The binder covers a largely helical surface on a DUF721 domain-containing protein from a candidate division TA06 bacterium. This surface runs from the target's N-terminus along a stripe of leucines and isoleucines to a patch of lysines and glutamate.

Target: MERIGKILDSLVDTLGLKKKINEEKVMALWEKAVNRRVAERTRPIKIQGSKLLVEVSGSSWRNELIFLKPELIRKLNSMVGRVVIDDIIFVAGAGPDSQG

Starting binder: NEEEEELMRVLTKEEAFELLRELEEKYGSESEMGRLFVEKFREIVEKYELTKADVILLIMMYKIFTRQGEESFDEFLRKLSELMAEAEARAAQ

Predicted structure:
Amino acid sequence: MERIGKILDSLVDTLGLKKKINEEKVMALWEKAVNRRVAERTRPIKIQGSKLLVEVSGSSWRNELIFLKPELIRKLNSMVGRVVIDDIIFVAGAGPDSQG
Amino acid sequence: NEEEEELMRVLTKEEAFELLRELEEKYGSESEMGRLFVEKFREIVEKYELTKADVILLIMMYKIFTRQGEESFDEFLRKLSELMAEAEARAAQ
Repeated sequence: MERIGKILDSLVDTLGLKKKINEEKVMALWEKAVNRRVAERTRPIKIQGSKLLVEVSGSSWRNELIFLKPELIRKLNSMVGRVVIDDIIFVAGAGPDSQG
Repeated sequence: NEEEEELMRVLTKEEAFELLRELEEKYGSESEMGRLFVEKFREIVEKYELTKADVILLIMMYKIFTRQGEESFDEFLRKLSELMAEAEARAAQ
């Protein structure tokens, strides 16, 4: 029986999905690129214009992640095997910032 | 490396059907698009060999097209079905 992979590769080419597939890979790999503490307080939202938007709970985590940005960009692109993003934009979560 | 080799290993039918059960539980009652995706995945498991990388790619396609809406998802399934039918026709000669 034939492997489905050849059909899937053809579908990717026919529908022009390579860019979107690589973007989905970046977002799926976020949890592996950061440690567990960061993963619990962050959520990748989307990629827009080669920029990964990440929602962050708590202002103190946002400042820490800004300093890590260059390394995170390199790590995510390396894990996908190609340059997908050139920046990460950290945005505050909805509602009041509560440190409770 | 070992992780890439494991992703590219052809799954046994038992492993593939276990993944089908997991997908059915996760997506099968979520929406009509989820139900149709699971039905197509069942057909693939029955007719084709898969690697874990293939399964991951299929799930990514599902997410991409469901975010674009029902019309785009229907086109995705139609195109996938066309390519599968072409492959079956080649195998039958």

The binder meets the target mainly through its fourth and fifth helices and the loop before the fourth. Every structure and outcome here is a model's prediction, not a laboratory measurement. Mutations are always in the binder, and each variant is built on the current lead, initially the starting design.

The first variant changes Ile64 to Ala in helix 4, where isoleucine rests against target Lys20, Ile21 and Glu24. All told, it is predicted to bind more weakly and is set aside. Alanine only grazes Lys20 and Glu24, and the lost packing may be costly in this setting.

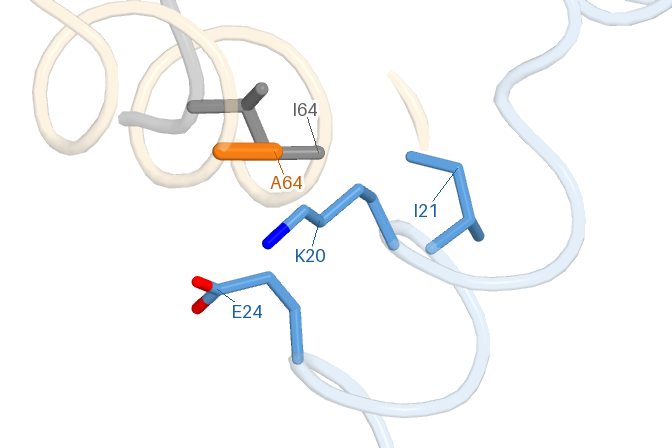
Ile64 to Ala beside target Lys20, Ile21 and Glu24, with the old side chain gray, the new one orange and target residues blue. Throughout, dashed lines are the polar contacts of just the one model drawn; some don't hold up in repeat predictions, and the text doesn't count them.

Next come Asp54 to Trp and Glu75 to Leu. Asp54, in helix 4, forms a salt bridge with target Arg3 and touches Ile4 and Leu8; Glu75, in helix 5, has no steady partner. With both made, predicted recognition deteriorates. Trp54 lies against target Ile4, Gly5 and Leu8, and Leu75 reaches Leu15, but the salt bridge goes, as does binder Thr51's contact with Arg3. The bulky ring may fit poorly here.

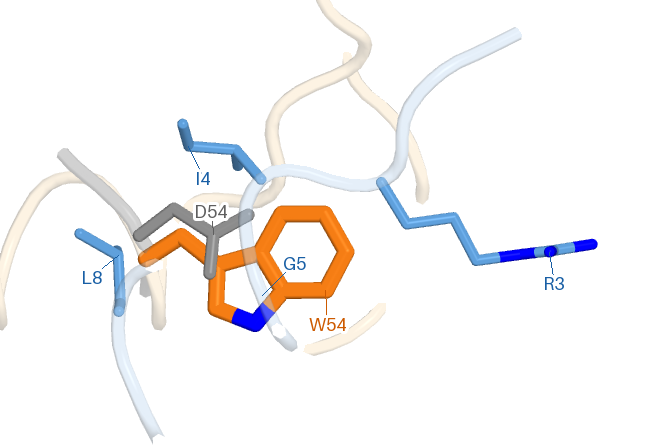
Asp54 to Trp near target Arg3, Ile4, Gly5 and Leu8.

Glu49 to Leu is paired with Leu80 to Arg. Glu49, in the loop, touches target Arg3 and makes backbone hydrogen bonds with Glu2 and Ile4, while Leu80, in helix 5, sits on target Leu11. In the model, the pair seems to hurt binding. The backbone bonds survive and Leu49 adds target Met1, but Arg80 brings charge against Leu11, plausibly unsettling the nearby hydrophobic contacts, which rearrange.

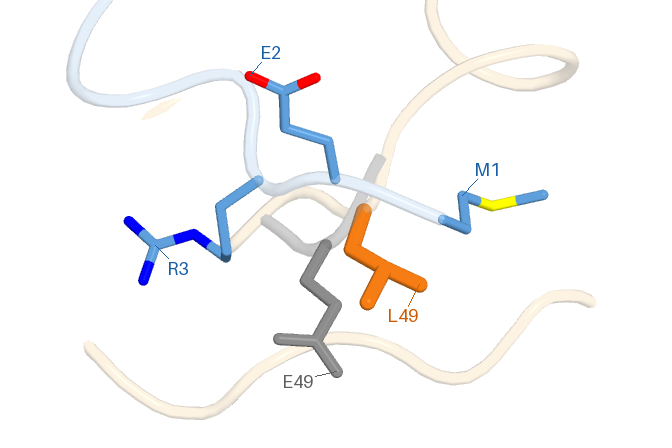
Glu49 to Leu near target Met1, Glu2 and Arg3.

Asp54 to Trp now accompanies Leu58 to Val, altering both the partner of target Arg3 and a helix 4 contact with target Leu8. Set against the current lead, predicted binding is far inferior. No reliable bound arrangement emerges, so there are no contacts to explain why.

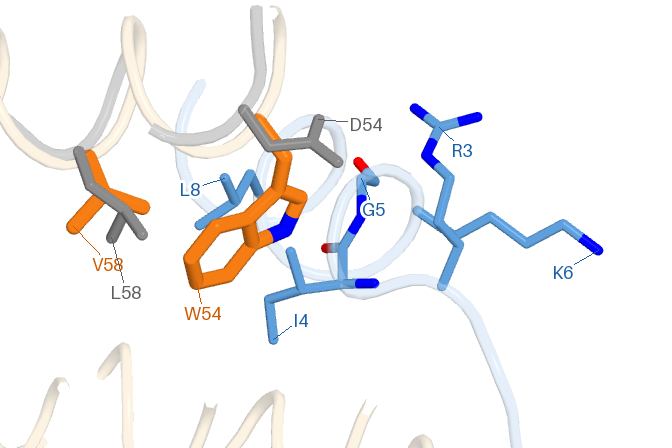
Asp54 to Trp and Leu58 to Val, overlaid on the earlier pose near target Arg3, Ile4 and Leu8.

Ile64 to Arg puts a positive charge where isoleucine meets target Lys20, Ile21 and Glu24. Overall, this variant is predicted to bind more weakly, leaving the starting design in the lead. Arginine gains a salt bridge with Glu24 but loses Ile21, and its charge may sit uneasily beside Lys20.

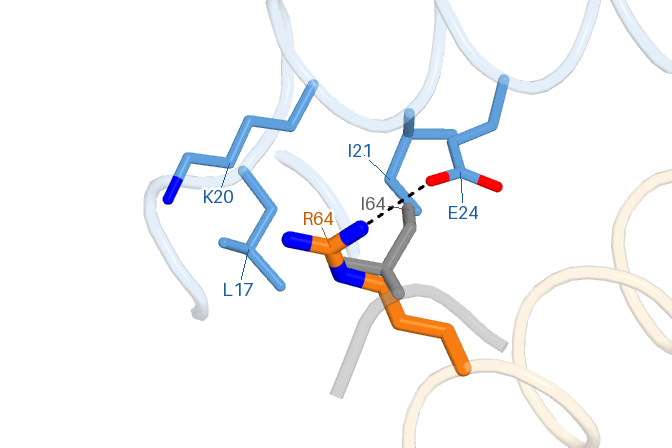
Ile64 to Arg among target Leu17, Lys20, Ile21 and Glu24.

Phe65 to Val and Phe76 to Trp alter two aromatics: the first, in helix 4, covers target Leu15 and Leu17, and the second, in helix 5, covers Leu11. Should both be made, recognition is expected to improve, so this becomes the current lead. Val65 only brushes Leu17, while Trp76 spans Leu11 and Leu15. The smaller residue may make room for the larger, though neither is tested alone.

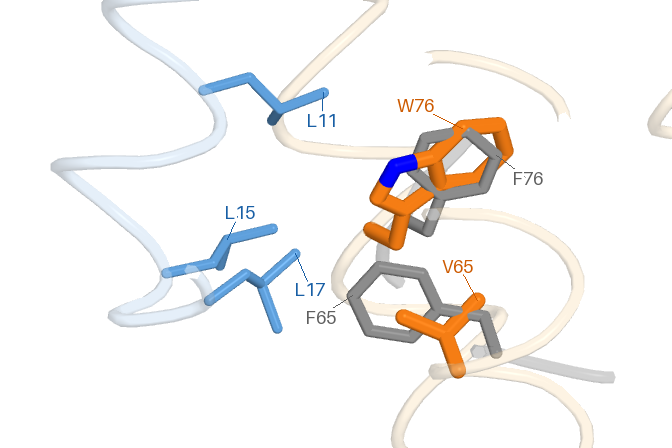
Phe65 to Val and Phe76 to Trp with target Leu11, Leu15 and Leu17.

Val65 to Met and Arg67 to Ala, both in helix 4, replace a light touch on target Leu17 and a salt bridge with target Glu24. Together they seem not to matter for predicted binding. Methionine settles against Leu17, and alanine has no steady partner. Either both effects are small or they cancel.

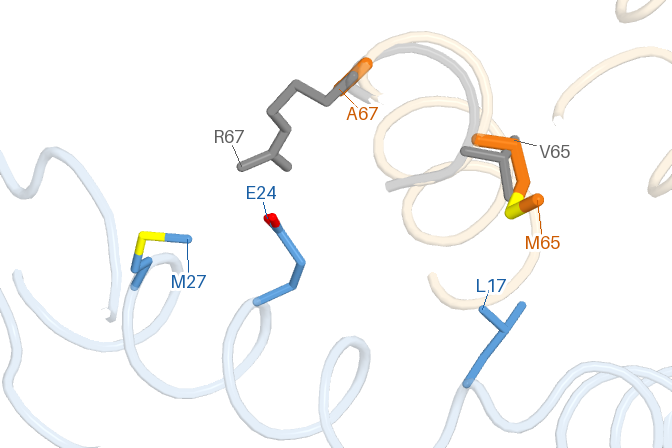
Val65 to Met and Arg67 to Ala near target Leu17, Glu24 and Met27.

Glu49 to Gln and Asp54 to Asn neutralize two acids that touch target Arg3, the latter through a salt bridge. Predicted binding is indistinguishable from the current lead's. Gln49 keeps the backbone bonds, and Asn54 stays on target Ile4 and Leu8 without the bridge. This suggests that size matters more than charge at position 54.

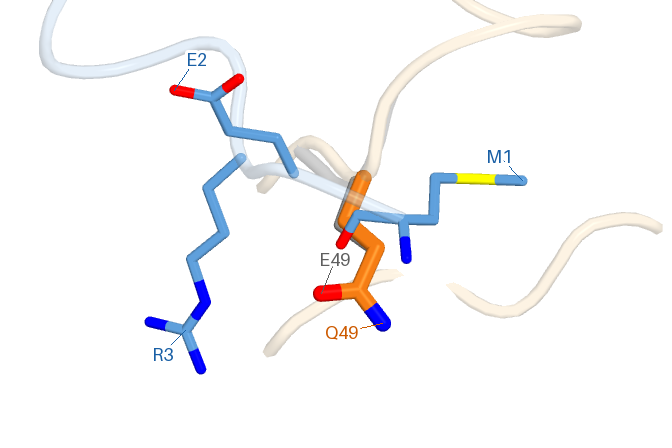
Glu49 to Gln beside target Met1, Glu2 and Arg3.

Glu75 to Phe changes a residue that, in the current lead, touches target Leu15. On balance, the variant is predicted to bind no differently. The ring also meets Leu15, while binder Lys79 loses target Thr14, so the extra hydrophobic surface apparently buys little.

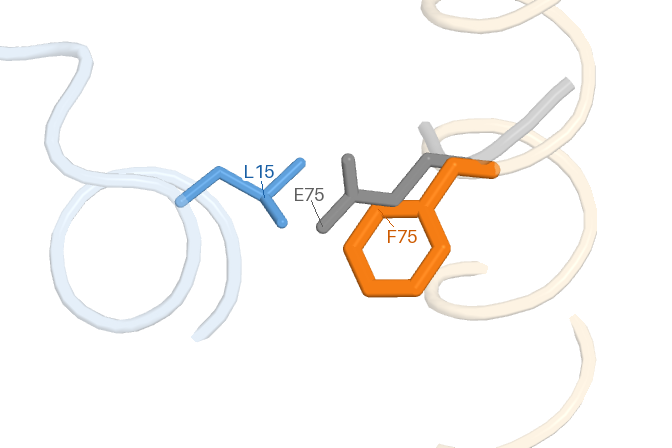
Glu75 to Phe next to target Leu15.

Tyr48 to Phe and Leu50 to Glu both fall in the loop. Tyr48 lies against target Glu2, Ile4 and Ile7, and Leu50 against Ile4. With these mutations, predicted recognition deteriorates sharply, and the model cannot place the binder with confidence. Burying an acid against Ile4 is a plausible cause, but the missing tyrosine hydroxyl could also contribute.

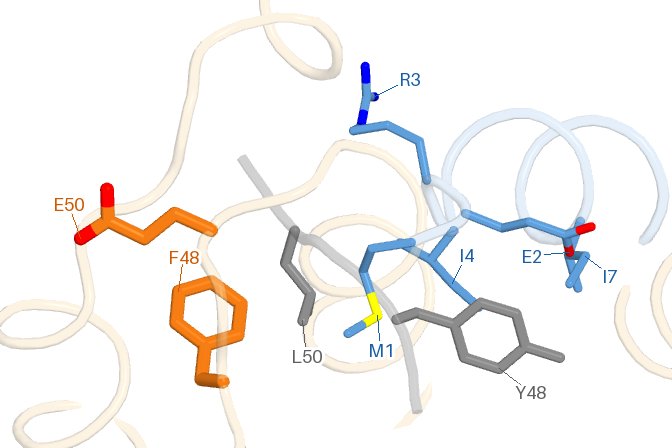
Tyr48 to Phe and Leu50 to Glu, overlaid on the earlier pose near target Glu2, Ile4 and Ile7.

Ile64 to Val trims the side chain facing target Lys20, Ile21 and Glu24, while Glu75 to Lys reverses the charge beside target Leu15. The combination appears not to affect modelled binding. Lys75 still touches Leu15, and Val64 keeps only Lys20. Binder Met61 and Val65 now pack against target Ile21 and Leu17 respectively, perhaps compensating.

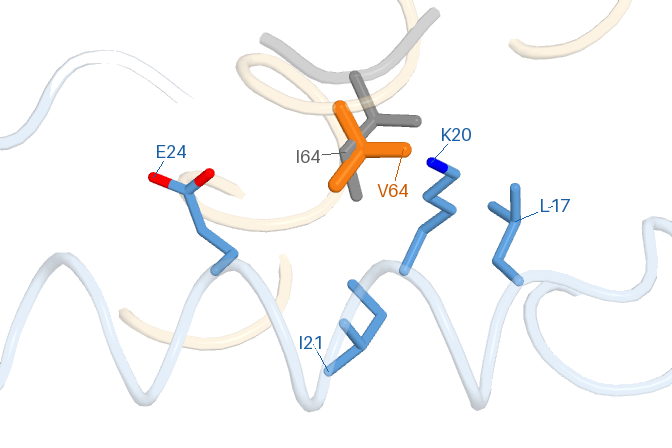
Ile64 to Val near target Leu17, Lys20, Ile21 and Glu24.

Leu50 to Met and Leu80 to Lys replace leucines resting on target Ile4 and Leu11 respectively. Beside the current lead, predicted binding is far inferior, and no trustworthy pose is found. As with arginine, charge at position 80 may clash with a hydrophobic site, although methionine could share the blame.

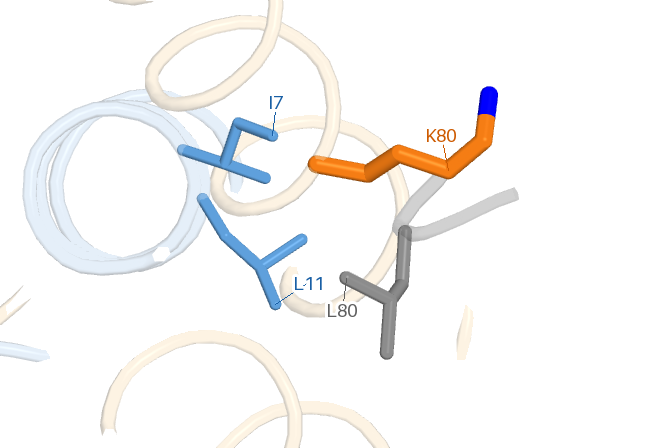
Leu80 to Lys, overlaid on the earlier pose near target Ile7 and Leu11.

Ile64 to Leu comes with Ala91 to Leu. Ile64 still contacts target Lys20, Ile21 and Glu24, whereas Ala91, late in helix 5, only skims target Glu2. All told, the variant is predicted to bind about as well. Leu64 retains just Lys20 and Leu91 remains marginal, suggesting that isoleucine's other contacts are dispensable in this lead.

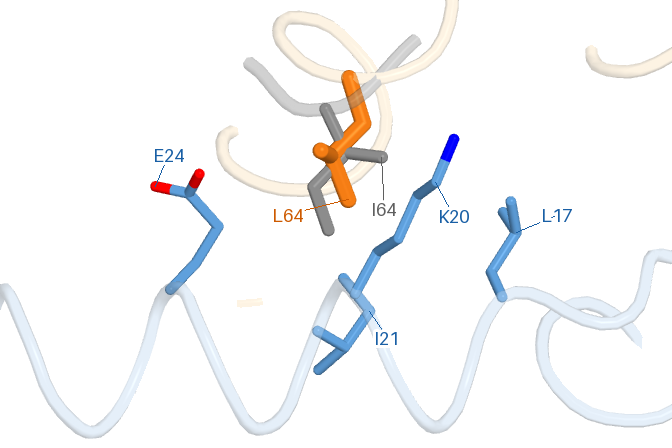
Ile64 to Leu near target Leu17, Lys20, Ile21 and Glu24.

Thr51 to Asp changes a loop residue touching target Arg3, and Ile64 to Tyr enlarges the neighbor of target Lys20, Ile21 and Glu24. Should both be made, recognition is expected to deteriorate. Asp51 pairs with Arg3, but binder Asp54 loses its bridge, so none is gained overall. Tyr64 lies on target Leu17 and Lys20, and binder Arg67 sits near Lys20's like charge. Crowding by the ring is one possible cause.

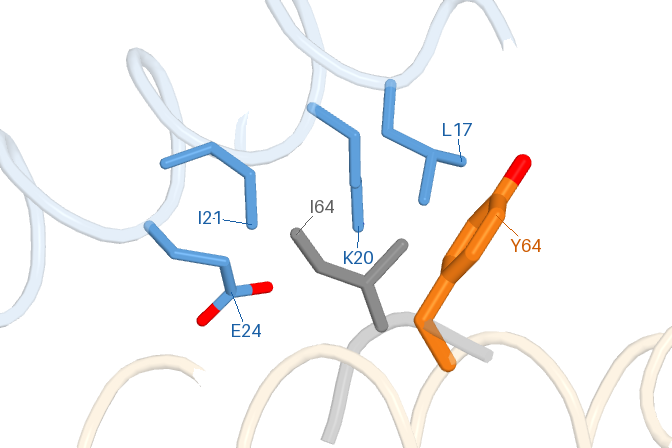
Ile64 to Tyr near target Leu17, Lys20, Ile21 and Glu24.

Gln68 to Arg replaces a helix 4 residue that leans on target Lys20. It seems to make no difference to predicted binding. Arginine gives up Lys20 and barely reaches target Leu17, so this position probably contributes little. Binder Arg67 again nears Lys20, making that repulsion a weak explanation for the previous result.

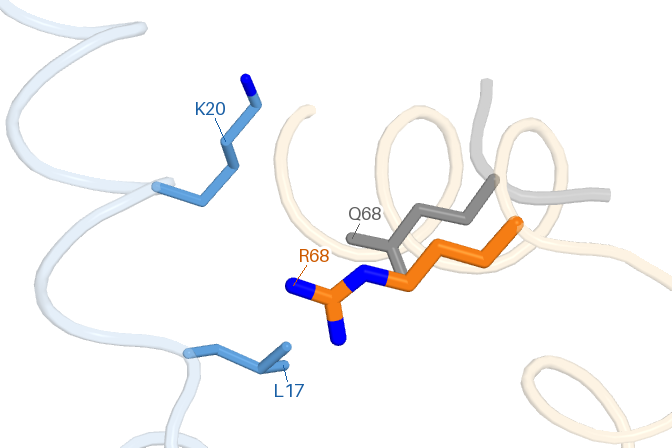
Gln68 to Arg near target Leu17 and Lys20.

Leu83 to Asp and Met84 to Leu are neighbors in helix 5. Leu83 covers target Ile7, Ser10 and Leu11, while Met84 just grazes Ile7. Predicted binding proves indistinguishable from the current lead's, so the lead stands. Asp83 has only faint contacts, but Leu84 packs against Ile7, possibly offsetting the loss.

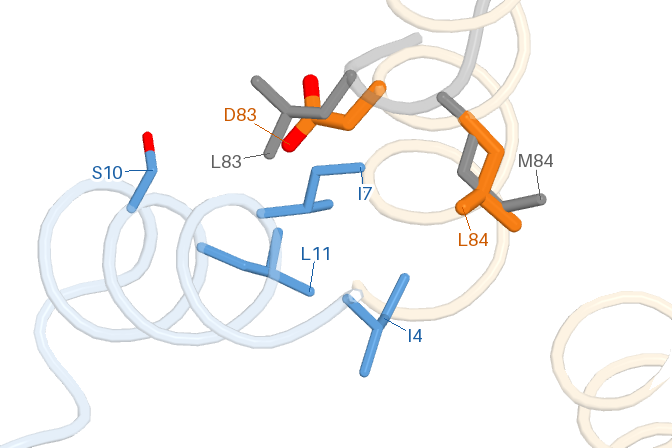
Leu83 to Asp and Met84 to Leu near target Ile7, Ser10 and Leu11.

Ile64 to Ala returns alongside Glu88 to Leu. Ile64 touches target Lys20, Ile21 and Glu24; Glu88, in helix 5, has no steady target contact. Overall, the variant is predicted to bind more strongly and becomes the current lead. Ala64 keeps Lys20, while binder Met60, Met61 and Lys63 gain target Ala28, Ile21 and Glu24 respectively, as if helix 4 settles closer. Leu88 still has no partner. Alanine alone fared worse in the starting design, so the difference may come from Leu88, from Val65 and Trp76, or from their combination.

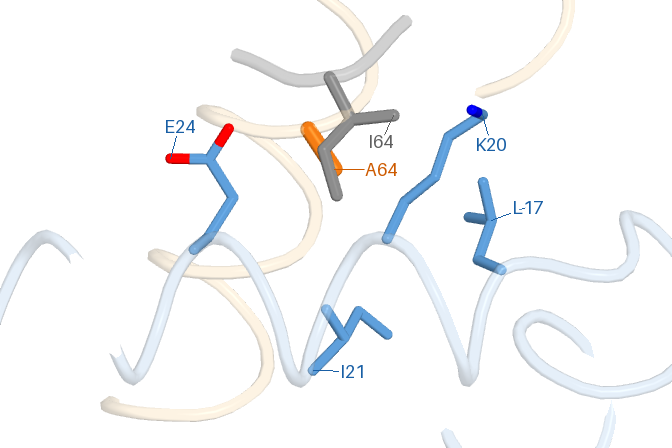
Ile64 to Ala near target Leu17, Lys20, Ile21 and Glu24.

Ile56 to Phe changes a helix 4 residue with no steady target contact. With this mutation, predicted recognition improves, and it is carried forward. The ring reaches target Lys25, probably lying along the hydrocarbon part of its side chain. That gain apparently outweighs the lost contacts of binder Leu57 with target Val12 and binder Met61 with target Leu17.

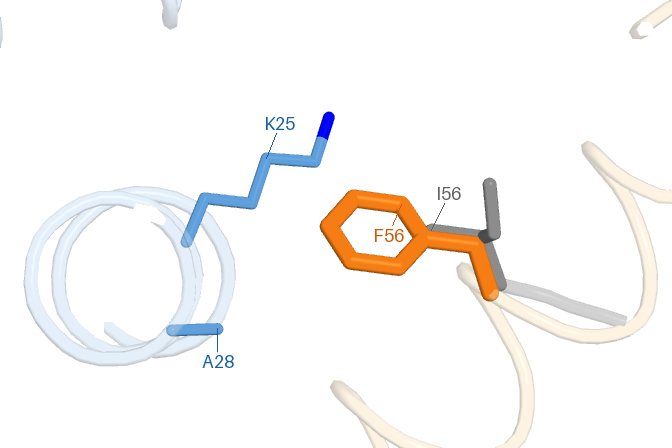
Ile56 to Phe beside target Lys25 and Ala28.

This last lead is the best overall, with a confidently modelled interface and far better predicted binding than the start. It carries Ile56 to Phe, Ile64 to Ala, Phe65 to Val, Phe76 to Trp and Glu88 to Leu.

Final binder: NEEEEELMRVLTKEEAFELLRELEEKYGSESEMGRLFVEKFREIVEKYELTKADVFLLIMMYKAVTRQGEESFDEWLRKLSELMAEALARAAQ

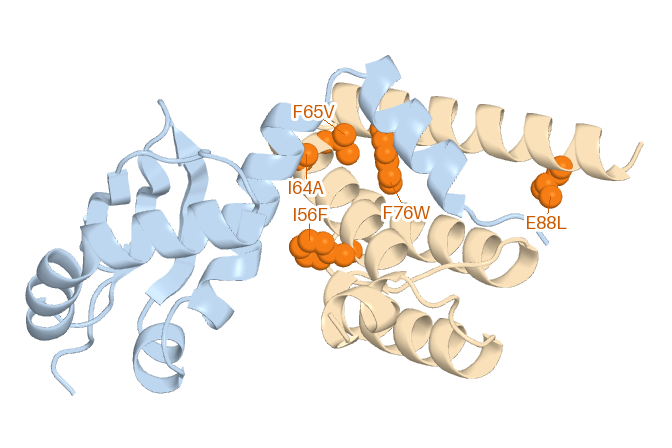
The final complex, with the target pale blue, the binder pale orange and mutated side chains as orange spheres.

The predictions favor hydrophobic cover along the target's stripe: binder Tyr48 and Leu50 on target Ile4, Leu57 and Leu58 on Leu8, and Met61 and Leu80 on Leu11, with residue 49's backbone hydrogen-bonded to the target's N-terminal segment. They also favor binder Trp76 across target Leu11 and Leu15, paired with Val65, and an aromatic at 56 against target Lys25. Binder position 64 suits an aliphatic residue, with alanine favored only alongside other mutations, while 68 and 75 look tolerant. Salt bridges to target Arg3 and Glu24 appear negotiable. The things to avoid are arginine at binder position 64 and, judging only from paired mutations, charge at 50 or 80 and bulky rings at 54 or 64.